# Nanobody mutations at an acyl carrier protein interface

The target was an acyl carrier protein from Actinomycetes.

Target sequence: MSLRADLYADITGFLTAKCDADPDELSAESDLYNDIGIDSLDLVAMAQTLQGAYGISMDDERIGSLRTVGDVLEFAVSKVETTATV

Starting nanobody, numbered sequentially along the chain: EVQLVESGGGLVQPGGSLRLSCAASGRTSSIYAMAWYRQAPGKGRELVAGIRGDYIKIYADSVKGRFTISRDNAKNTLYLQMNSLRPEDTAVYYCAASTGYLRLFEMERAENYDYWGQGTLVTVSS

Co-folded model of the target and the binder:
């Protein structure tokens, strides 16, 4: 599987399993707050999960500016790619 | 039709190290995720570590920083390097494999694994 496919599966998996998102309605365009209804604790928990599993740092103040599932995906991809260059 | 055989268990003093191996055979190309579980006497099985692909890894909080899961696809072998062992790590360690894709939360649940080894005993005693 590609990195993006793995991350998308794990991001949407968190949202459906932990945040009660409807898997049939999730897409990269889904708004984390308005469409899904997560809070800041959910976002932190998701970031910690991805950080542990993918070996990346997600403790970036810009996490608060992420709005959509796609924003989270591209942010996480960028962090994995930055870490892998070392 | 996947067979898993664990090895490497034994008796070790607290602070010691062991490396467990799990040899996979049969239709190993169908395996998506593998994990180590353990079961202490009188307790249920609990996740120790899981791996999906080459680098997506999860660990139980109790073993983070001490245990390392890895997988050698060329040898169809799963490993668990156990360092800084403690008496509470004493258990039968089981290798598990899933033929379906597992998301991170699914990797934490024993019922999502289709194949299991017979286990290898690790005893940590002073």
């Amino acid at each position: 599987m590609s990195l993006r496919a793995d991350l998308y599966a794990d991001i949407t998996g968190f949202l459906t399993a932990k945040c009660d998102a409807d898997p049939d309605e999730l897409s990269a365009e889904s708004d984390l707050y308005n469409d899904i209804g997560i809070d800041s604790l959910d976002l932190v928990a998701m970031a910690q999960t991805l950080q542990g599993a993918y070996g990346i740092s997600m403790d970036d103040e810009r996490i608060g500016s992420l709005r959509t599932v796609g924003d989270v995906l591209e942010f996480a991809v960028s962090k994995v790619e930055t870490t892998a260059t070392v | 039709e996947v067979q898993l055989v664990e090895s490497g268990g034994g008796l070790v003093q607290p602070g010691g190290s062991l490396r467990l191996s799990c040899a996979a055979s049969g239709r190993t190309s169908s395996i998506y995720a593998m994990a180590w579980y353990r079961q202490a006497p009188g307790k249920g099985r609990e996740l120790v570590a899981g791996i999906r692909g080459d680098y997506i890894k999860i660990y139980a909080d109790s073993v983070k920083g001490r245990f390392t899961i890895s997988r050698d696809n060329a040898k169809n072998t799963l490993y668990l390097q156990m360092n800084s062992l403690r008496p509470e790590d004493t258990a039968v360690y089981y290798c598990a494999a899933s033929t379906g894709y597992l998301r991170l939360f699914e990797m934490e649940r024993a019922e999502n694994y289709d194949y299991w080894g017979q286990g290898t005993l690790v005893t940590v005693s002073s």

All structures and outcomes here were predicted computationally, and none was tested experimentally.

## 1. Tyr55Ile + Ile56Val + Glu108Leu

Tyr55Ile + Ile56Val + Glu108Leu scored about level with the start, which remained the working design. In the binder's CDR2, Tyr55 had rested against target Tyr54, which Ile55 only grazed. Val56 kept its contact with target Tyr54 but no longer reached target Asp6, and binder Arg52 lost its salt bridge to that aspartate. Position 108 made no lasting contact either way. The contacts did not explain why these losses were tolerated.

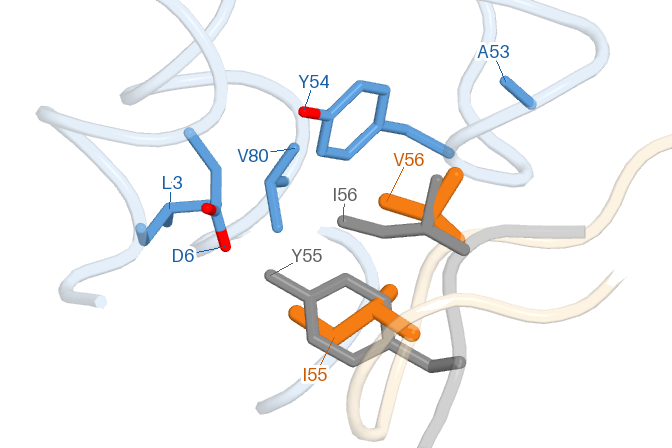
Ile56Val and Tyr55Ile, with old side chains in gray, new ones in orange, and target Leu3, Asp6, Ala53, Tyr54 and Val80 in blue. Each close-up shows one of several predicted models, with close polar atoms joined by dashes; the text counts only contacts that most of the models share.

## 2. Ile56Leu + Arg103Asn + Leu104His

The calculation strongly disfavored Ile56Leu + Arg103Asn + Leu104His and gave no reliable pose. In the binder's CDR3, Arg103 had hydrogen-bonded to the backbone of target Ala9. Leu104 had packed against target Asp10 and Ala53, with its backbone hydrogen-bonded to the aspartate. A polar imidazole may have fitted poorly in the leucine's place.

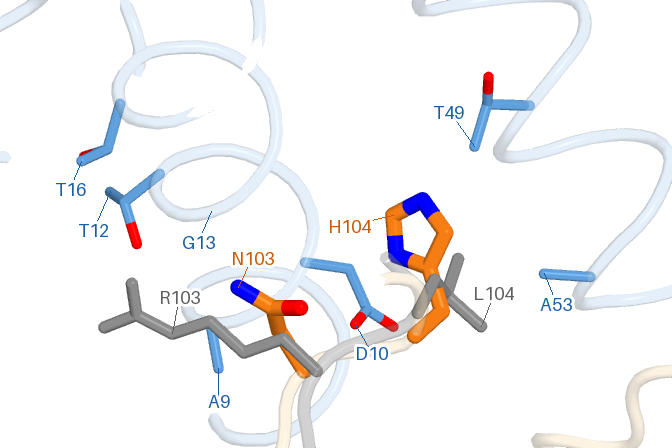
Leu104His and Arg103Asn near target Ala9, Asp10, Gly13 and Ala53.

## 3. Tyr55His + Lys57Thr + Phe105Glu

Tyr55His + Lys57Thr + Phe105Glu scored far below the working design and could not be placed with confidence. Binder Phe105 had lain across target Gly13, Phe14, Ala17 and Lys18. Glycine and alanine leave a shallow helix surface that suits an aromatic ring, so putting a carboxylate there was a plausible cause.

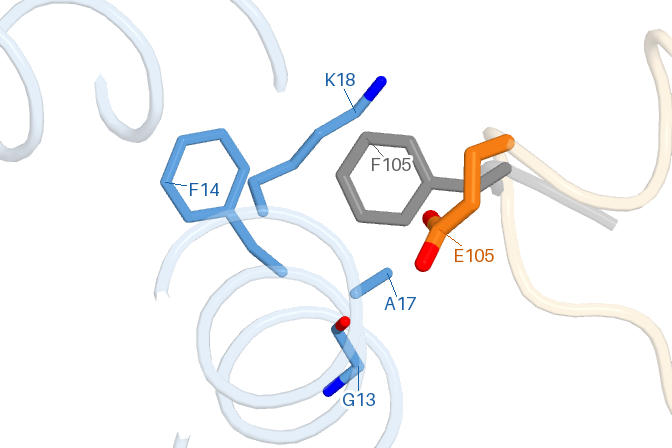
Phe105Glu, overlaid on the earlier pose, with target Gly13, Phe14, Ala17 and Lys18.

## 4. Ile58Tyr + Leu104Asn

Ile58Tyr + Leu104Asn was heavily disfavored, leaving no dependable complex. Binder Ile58 had only brushed target Ala53, whereas Leu104 had packed against it. Losing that nonpolar contact to asparagine seemed the likelier problem, although the larger tyrosine could have contributed.

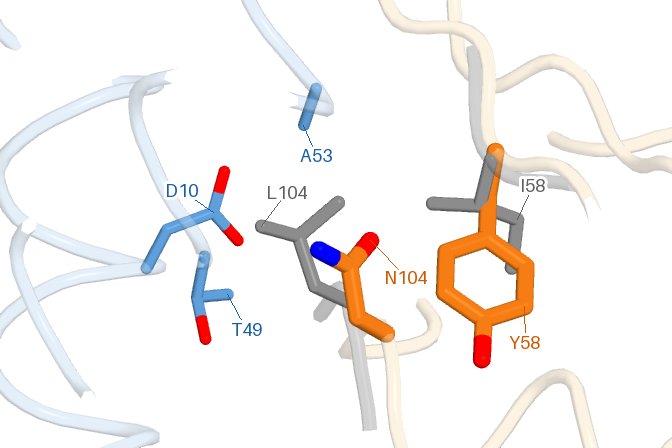
Leu104Asn and Ile58Tyr, overlaid on the earlier pose, with target Asp10, Thr49 and Ala53.

## 5. Arg103Tyr + Leu104Ile

With Arg103Tyr + Leu104Ile, the nanobody scored below the working design, and its pose was uncertain. Isoleucine is hydrophobic like leucine but branches closer to the backbone, which might have disturbed the hydrogen bond to target Asp10. Its effect could not be separated from that of the tyrosine.

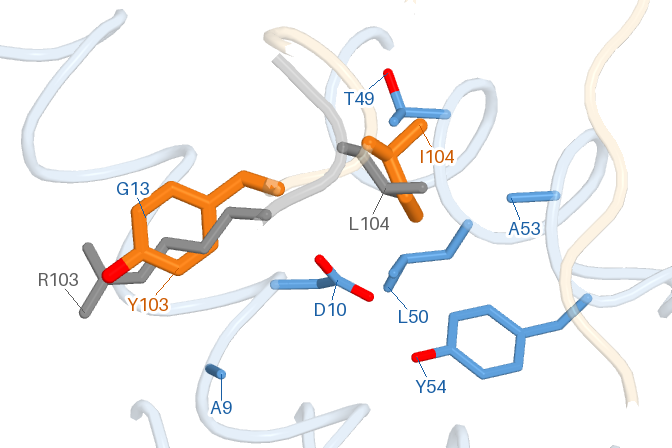
Leu104Ile and Arg103Tyr with target Ala9, Asp10, Thr49 and Ala53.

## 6. Ile56Val + Tyr101Arg + Leu104Tyr

Ile56Val + Tyr101Arg + Leu104Tyr was disfavored, and no trustworthy pose emerged. Binder Tyr101 had packed against target Met1 and Ala9 and hydrogen-bonded to target Asp6. Arginine could in principle pair with that aspartate, but any benefit may have been outweighed by a bulky ring at binder position 104.

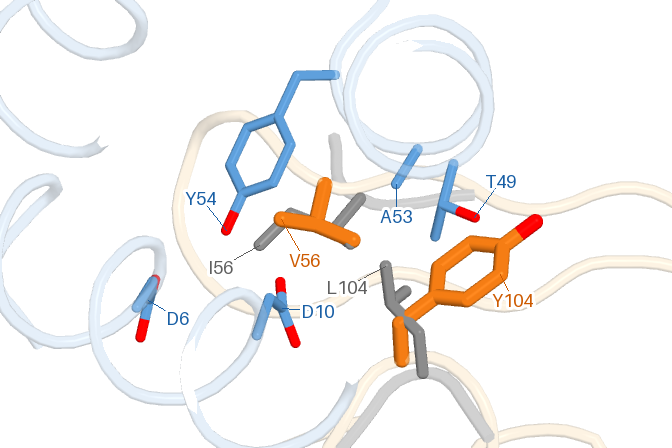
Leu104Tyr and Ile56Val with target Asp6, Asp10, Ala53 and Tyr54.

## 7. Ile56Trp + Arg103His

Ile56Trp + Arg103His fell far below the working design, without a convincing placement. Binder Ile56 had fitted against target Asp6 and Tyr54, where an indole may have been too large. Histidine also lacks the reach with which binder Arg103 had met the target backbone.

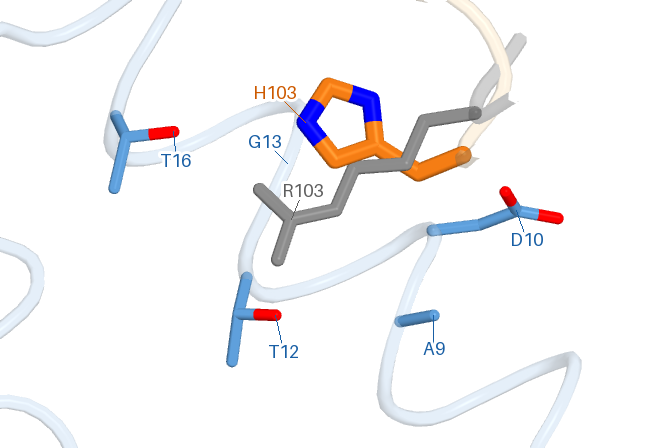
Arg103His with target Ala9, Asp10, Thr12, Gly13 and Thr16.

## 8. Lys57Ser + Arg103Lys + Phe105Met

The calculation sharply disfavored Lys57Ser + Arg103Lys + Phe105Met, and the new contacts could not be read reliably. The mutations preserved the binder's charge at 103 and hydrophobicity at 105. One interpretation was that flexible methionine could not stand in for a flat ring against the target helix.

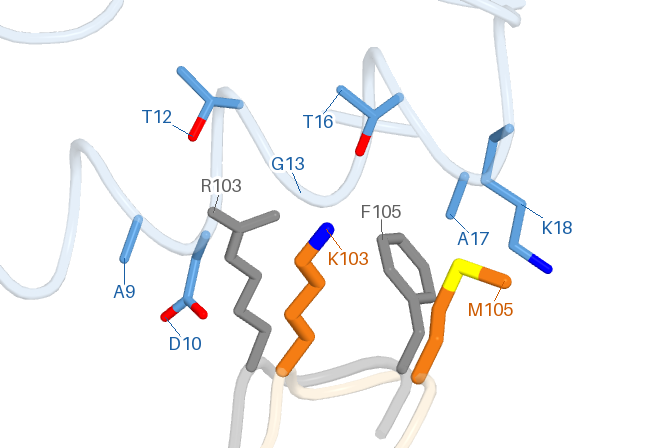
Arg103Lys and Phe105Met, overlaid on the earlier pose, with target Ala9, Gly13, Ala17 and Lys18.

## 9. Tyr101Ser + Arg103Val

Tyr101Ser + Arg103Val roughly tied with the working design and was not kept. Binder Ser101 lost the tyrosine's contacts, while Val103 retained only packing against target Ala9. Binder Tyr32 picked up a contact with target Met1, perhaps compensating. Neither original side chain appeared indispensable in this background.

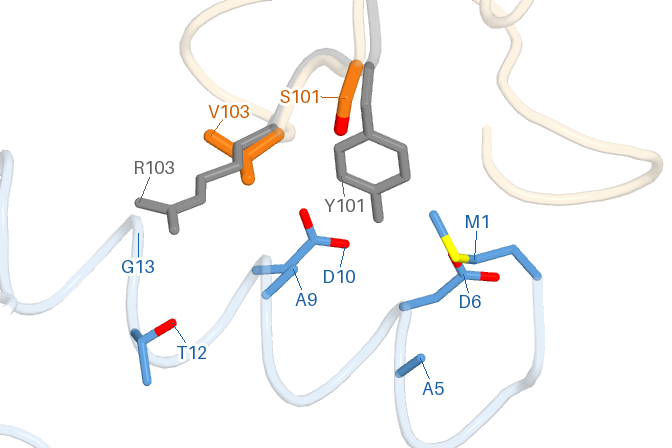
Arg103Val and Tyr101Ser with target Met1, Asp6, Ala9 and Gly13.

## 10. Ile56Val + Arg103Asn + Asn112Glu

Ile56Val + Arg103Asn + Asn112Glu scored above the start and became the working design. Binder Asn103 only skimmed target Ala9, Asp10 and Gly13, giving up the arginine's hydrogen bond. As in design 1, target Asp6 lost both the packing from binder position 56 and the salt bridge from Arg52. Position 112 had no persistent contact before or after, so the contacts did not account for the gain.

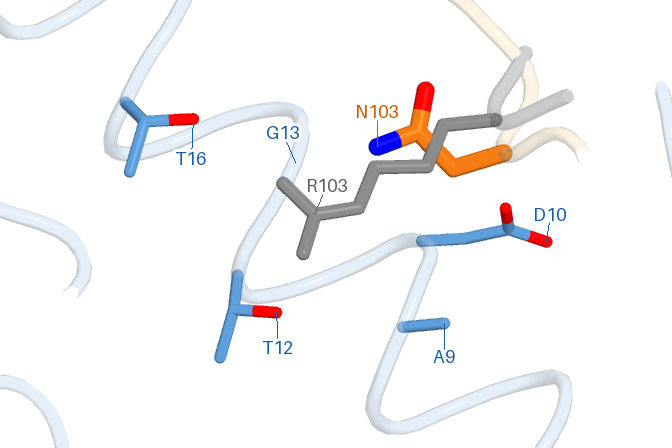
Arg103Asn beside target Ala9, Asp10 and Gly13.

## 11. Leu104Asn + Phe105Trp

Leu104Asn + Phe105Trp scored far below the new working design and yielded no credible pose. Binder Phe105 had by then added target Thr49 to its contacts. Making one of these neighboring hydrophobic residues polar while enlarging the other probably spoiled their fit against the target helices.

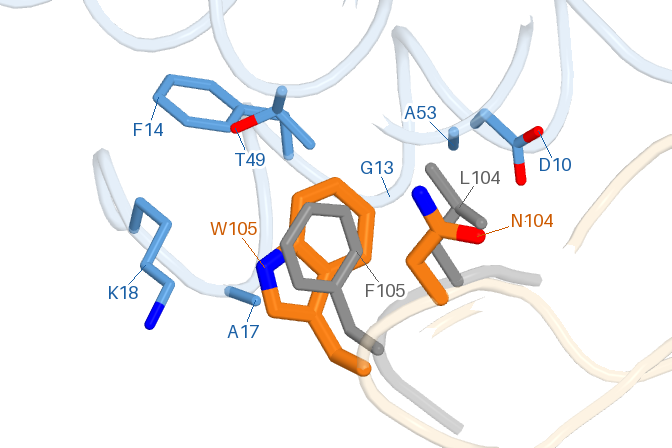
Phe105Trp and Leu104Asn, overlaid on the earlier pose, with target Asp10, Phe14, Thr49 and Ala53.

## 12. Arg52Trp + Tyr55His + Leu104Tyr

Arg52Trp + Tyr55His + Leu104Tyr was strongly disfavored, with the placement unresolved. Binder Arg52 had formed a salt bridge with target Asp10 and a hydrogen bond with target Tyr54. Tryptophan cannot supply that charge, and changing binder Leu104 may have disrupted another interaction with the same aspartate.

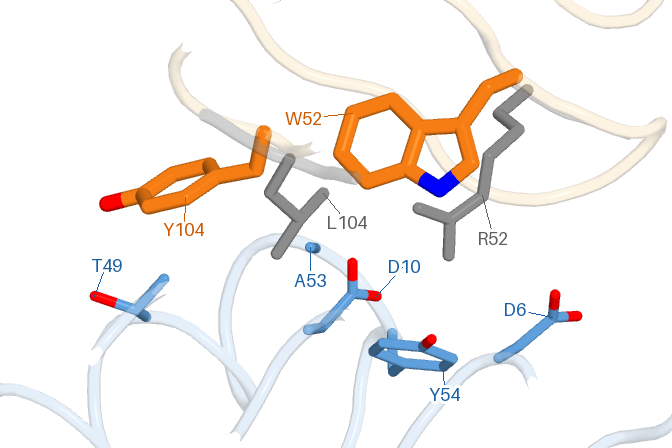
Leu104Tyr and Arg52Trp, overlaid on the earlier pose, with target Asp6, Asp10, Ala53 and Tyr54.

## 13. Tyr32Asn + Lys57Thr

Tyr32Asn + Lys57Thr was strongly favored and was carried forward. In the working design, binder Lys57 had made only glancing contact with target Gly52 and Ala53. Thr57 restored the backbone-to-backbone hydrogen bond with target Ala53 seen at the start, and binder Val56 gained packing against that alanine. In CDR1, Asn32 gave up a hydrogen bond that Tyr32 had made to target Asp6.

Beta-branched threonine favors an extended backbone and may have steadied this part of CDR2. Neither mutation was tested alone, however, and Thr57 had not rescued design 3.

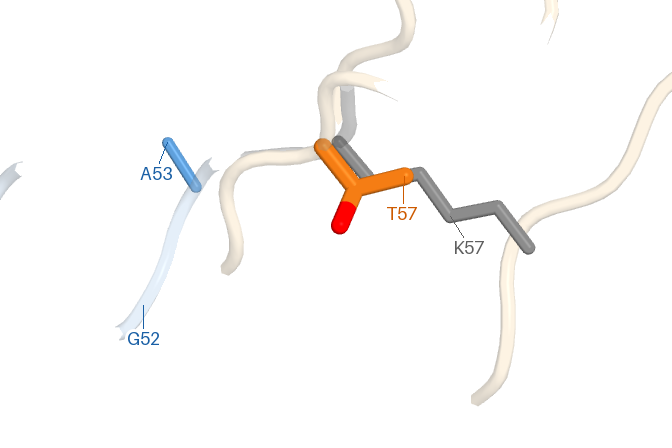
Lys57Thr beside target Gly52 and Ala53.

## 14. Arg52Gly + Tyr55Asn

Arg52Gly + Tyr55Asn landed far below the working design, with no reliable complex. Glycine removed the binder side chain that had linked target Asp10 and Tyr54, while asparagine removed a ring that had rested on the latter. Since design 1 had tolerated losing binder Tyr55, the missing arginine was the stronger suspect.

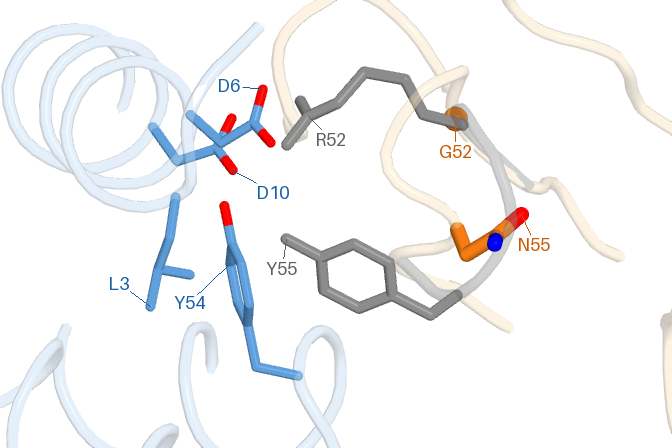
Tyr55Asn and Arg52Gly, overlaid on the earlier pose, with target Leu3, Asp6, Asp10 and Tyr54.

## 15. Arg52Thr + Val56Ile + Phe105Val

The calculation heavily disfavored Arg52Thr + Val56Ile + Phe105Val and did not settle on a pose. Binder Ile56 had been accommodated at the start, which pointed toward the other mutations. Neutral threonine could not form the salt bridge to target Asp10, and valine would cover much less of the helix than phenylalanine.

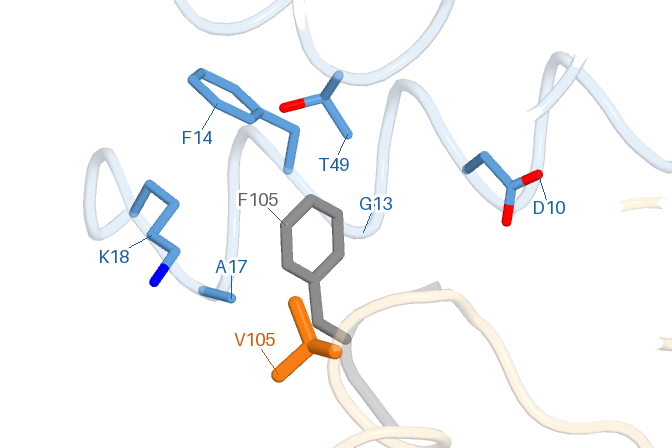
Phe105Val, overlaid on the earlier pose, with target Gly13, Phe14, Ala17, Lys18 and Thr49.

## 16. Val56Ile + Gly100Asp + Glu112Asn

Val56Ile + Gly100Asp + Glu112Asn scored above the working design and replaced it. Binder Val56 had packed against target Ala53 and Tyr54, whereas Ile56 met target Asp6 and Tyr54. The salt bridge from binder Arg52 to that aspartate also returned, so isoleucine's extra carbon may have helped organize this corner. Binder positions 100 and 112 made no lasting target contact, but indirect effects on CDR3 remained possible.

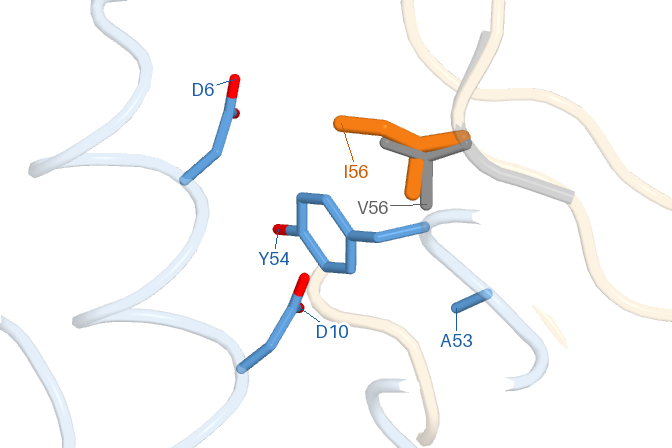
Val56Ile with target Asp6, Asp10, Ala53 and Tyr54.

## 17. Ile56Asn + Tyr101Asn

Ile56Asn + Tyr101Asn scored far below the working design. Binder Asn56 still touched target Tyr54 and added a hydrogen bond to the backbone of target Ala53, but binder Thr57 lost its own bond to that residue. Asn101 kept only its contact with target Met1. Target Asp6 lost its interactions with binder positions 52, 56 and 101, which probably outweighed the new packing of binder Asn103 against target Ala9 and Asp10.

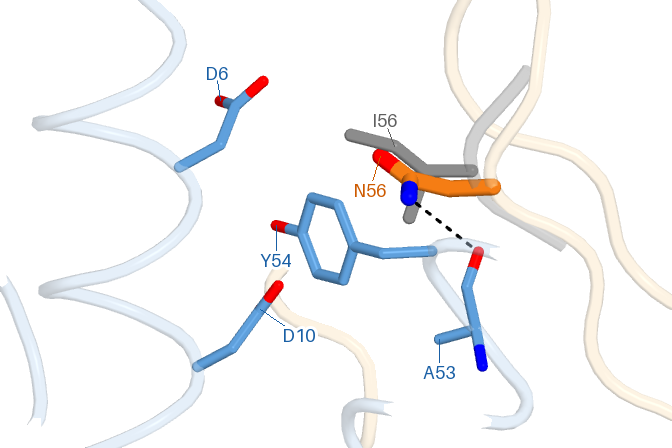
Ile56Asn with target Asp6, Asp10, Ala53 and Tyr54.

## What the predictions favored

Design 16 was the best overall, scoring far above the start with a confidently predicted interface. Its net mutations were Tyr32Asn + Lys57Thr + Gly100Asp + Arg103Asn.

Final sequence: EVQLVESGGGLVQPGGSLRLSCAASGRTSSINAMAWYRQAPGKGRELVAGIRGDYITIYADSVKGRFTISRDNAKNTLYLQMNSLRPEDTAVYYCAASTDYLNLFEMERAENYDYWGQGTLVTVSS

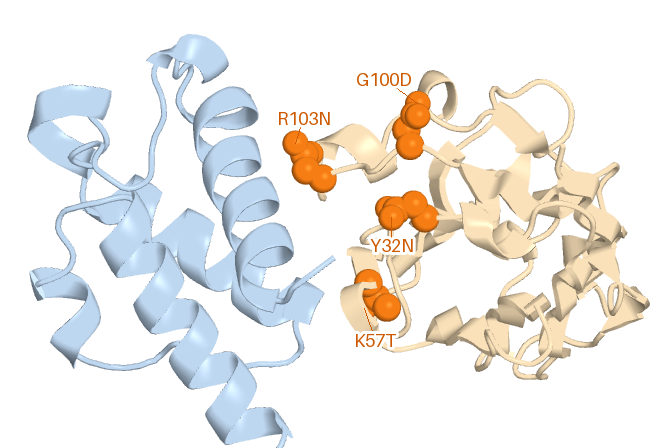
The whole final complex, with the target in pale blue, the binder in pale orange and side chains differing from the start as orange spheres.

Every design combined mutations, so preferences at single positions were inferences. In CDR2, the predictions favored Arg52 bridging target Asp6 and Asp10 and hydrogen-bonding to target Tyr54. They also favored a medium-sized, beta-branched hydrophobic residue at binder position 56, and threonine at 57 with its backbone paired to target Ala53.

In CDR3, they favored Leu104 against target Asp10 and Ala53, and the Phe105 ring across target Gly13, Phe14, Ala17, Lys18 and Thr49. Binder Tyr101 added contacts with target Met1, Asp6 and Ala9 but was replaceable in one background. Binder positions 55 and 103 also allowed some variation.

The changes to avoid were replacements of binder Arg52, Leu104 or Phe105, since every design containing one was disfavored, even when the substitution was conservative. Very bulky or polar residues at binder position 56 also appeared only in disfavored designs, including one in which the new side chain added a hydrogen bond.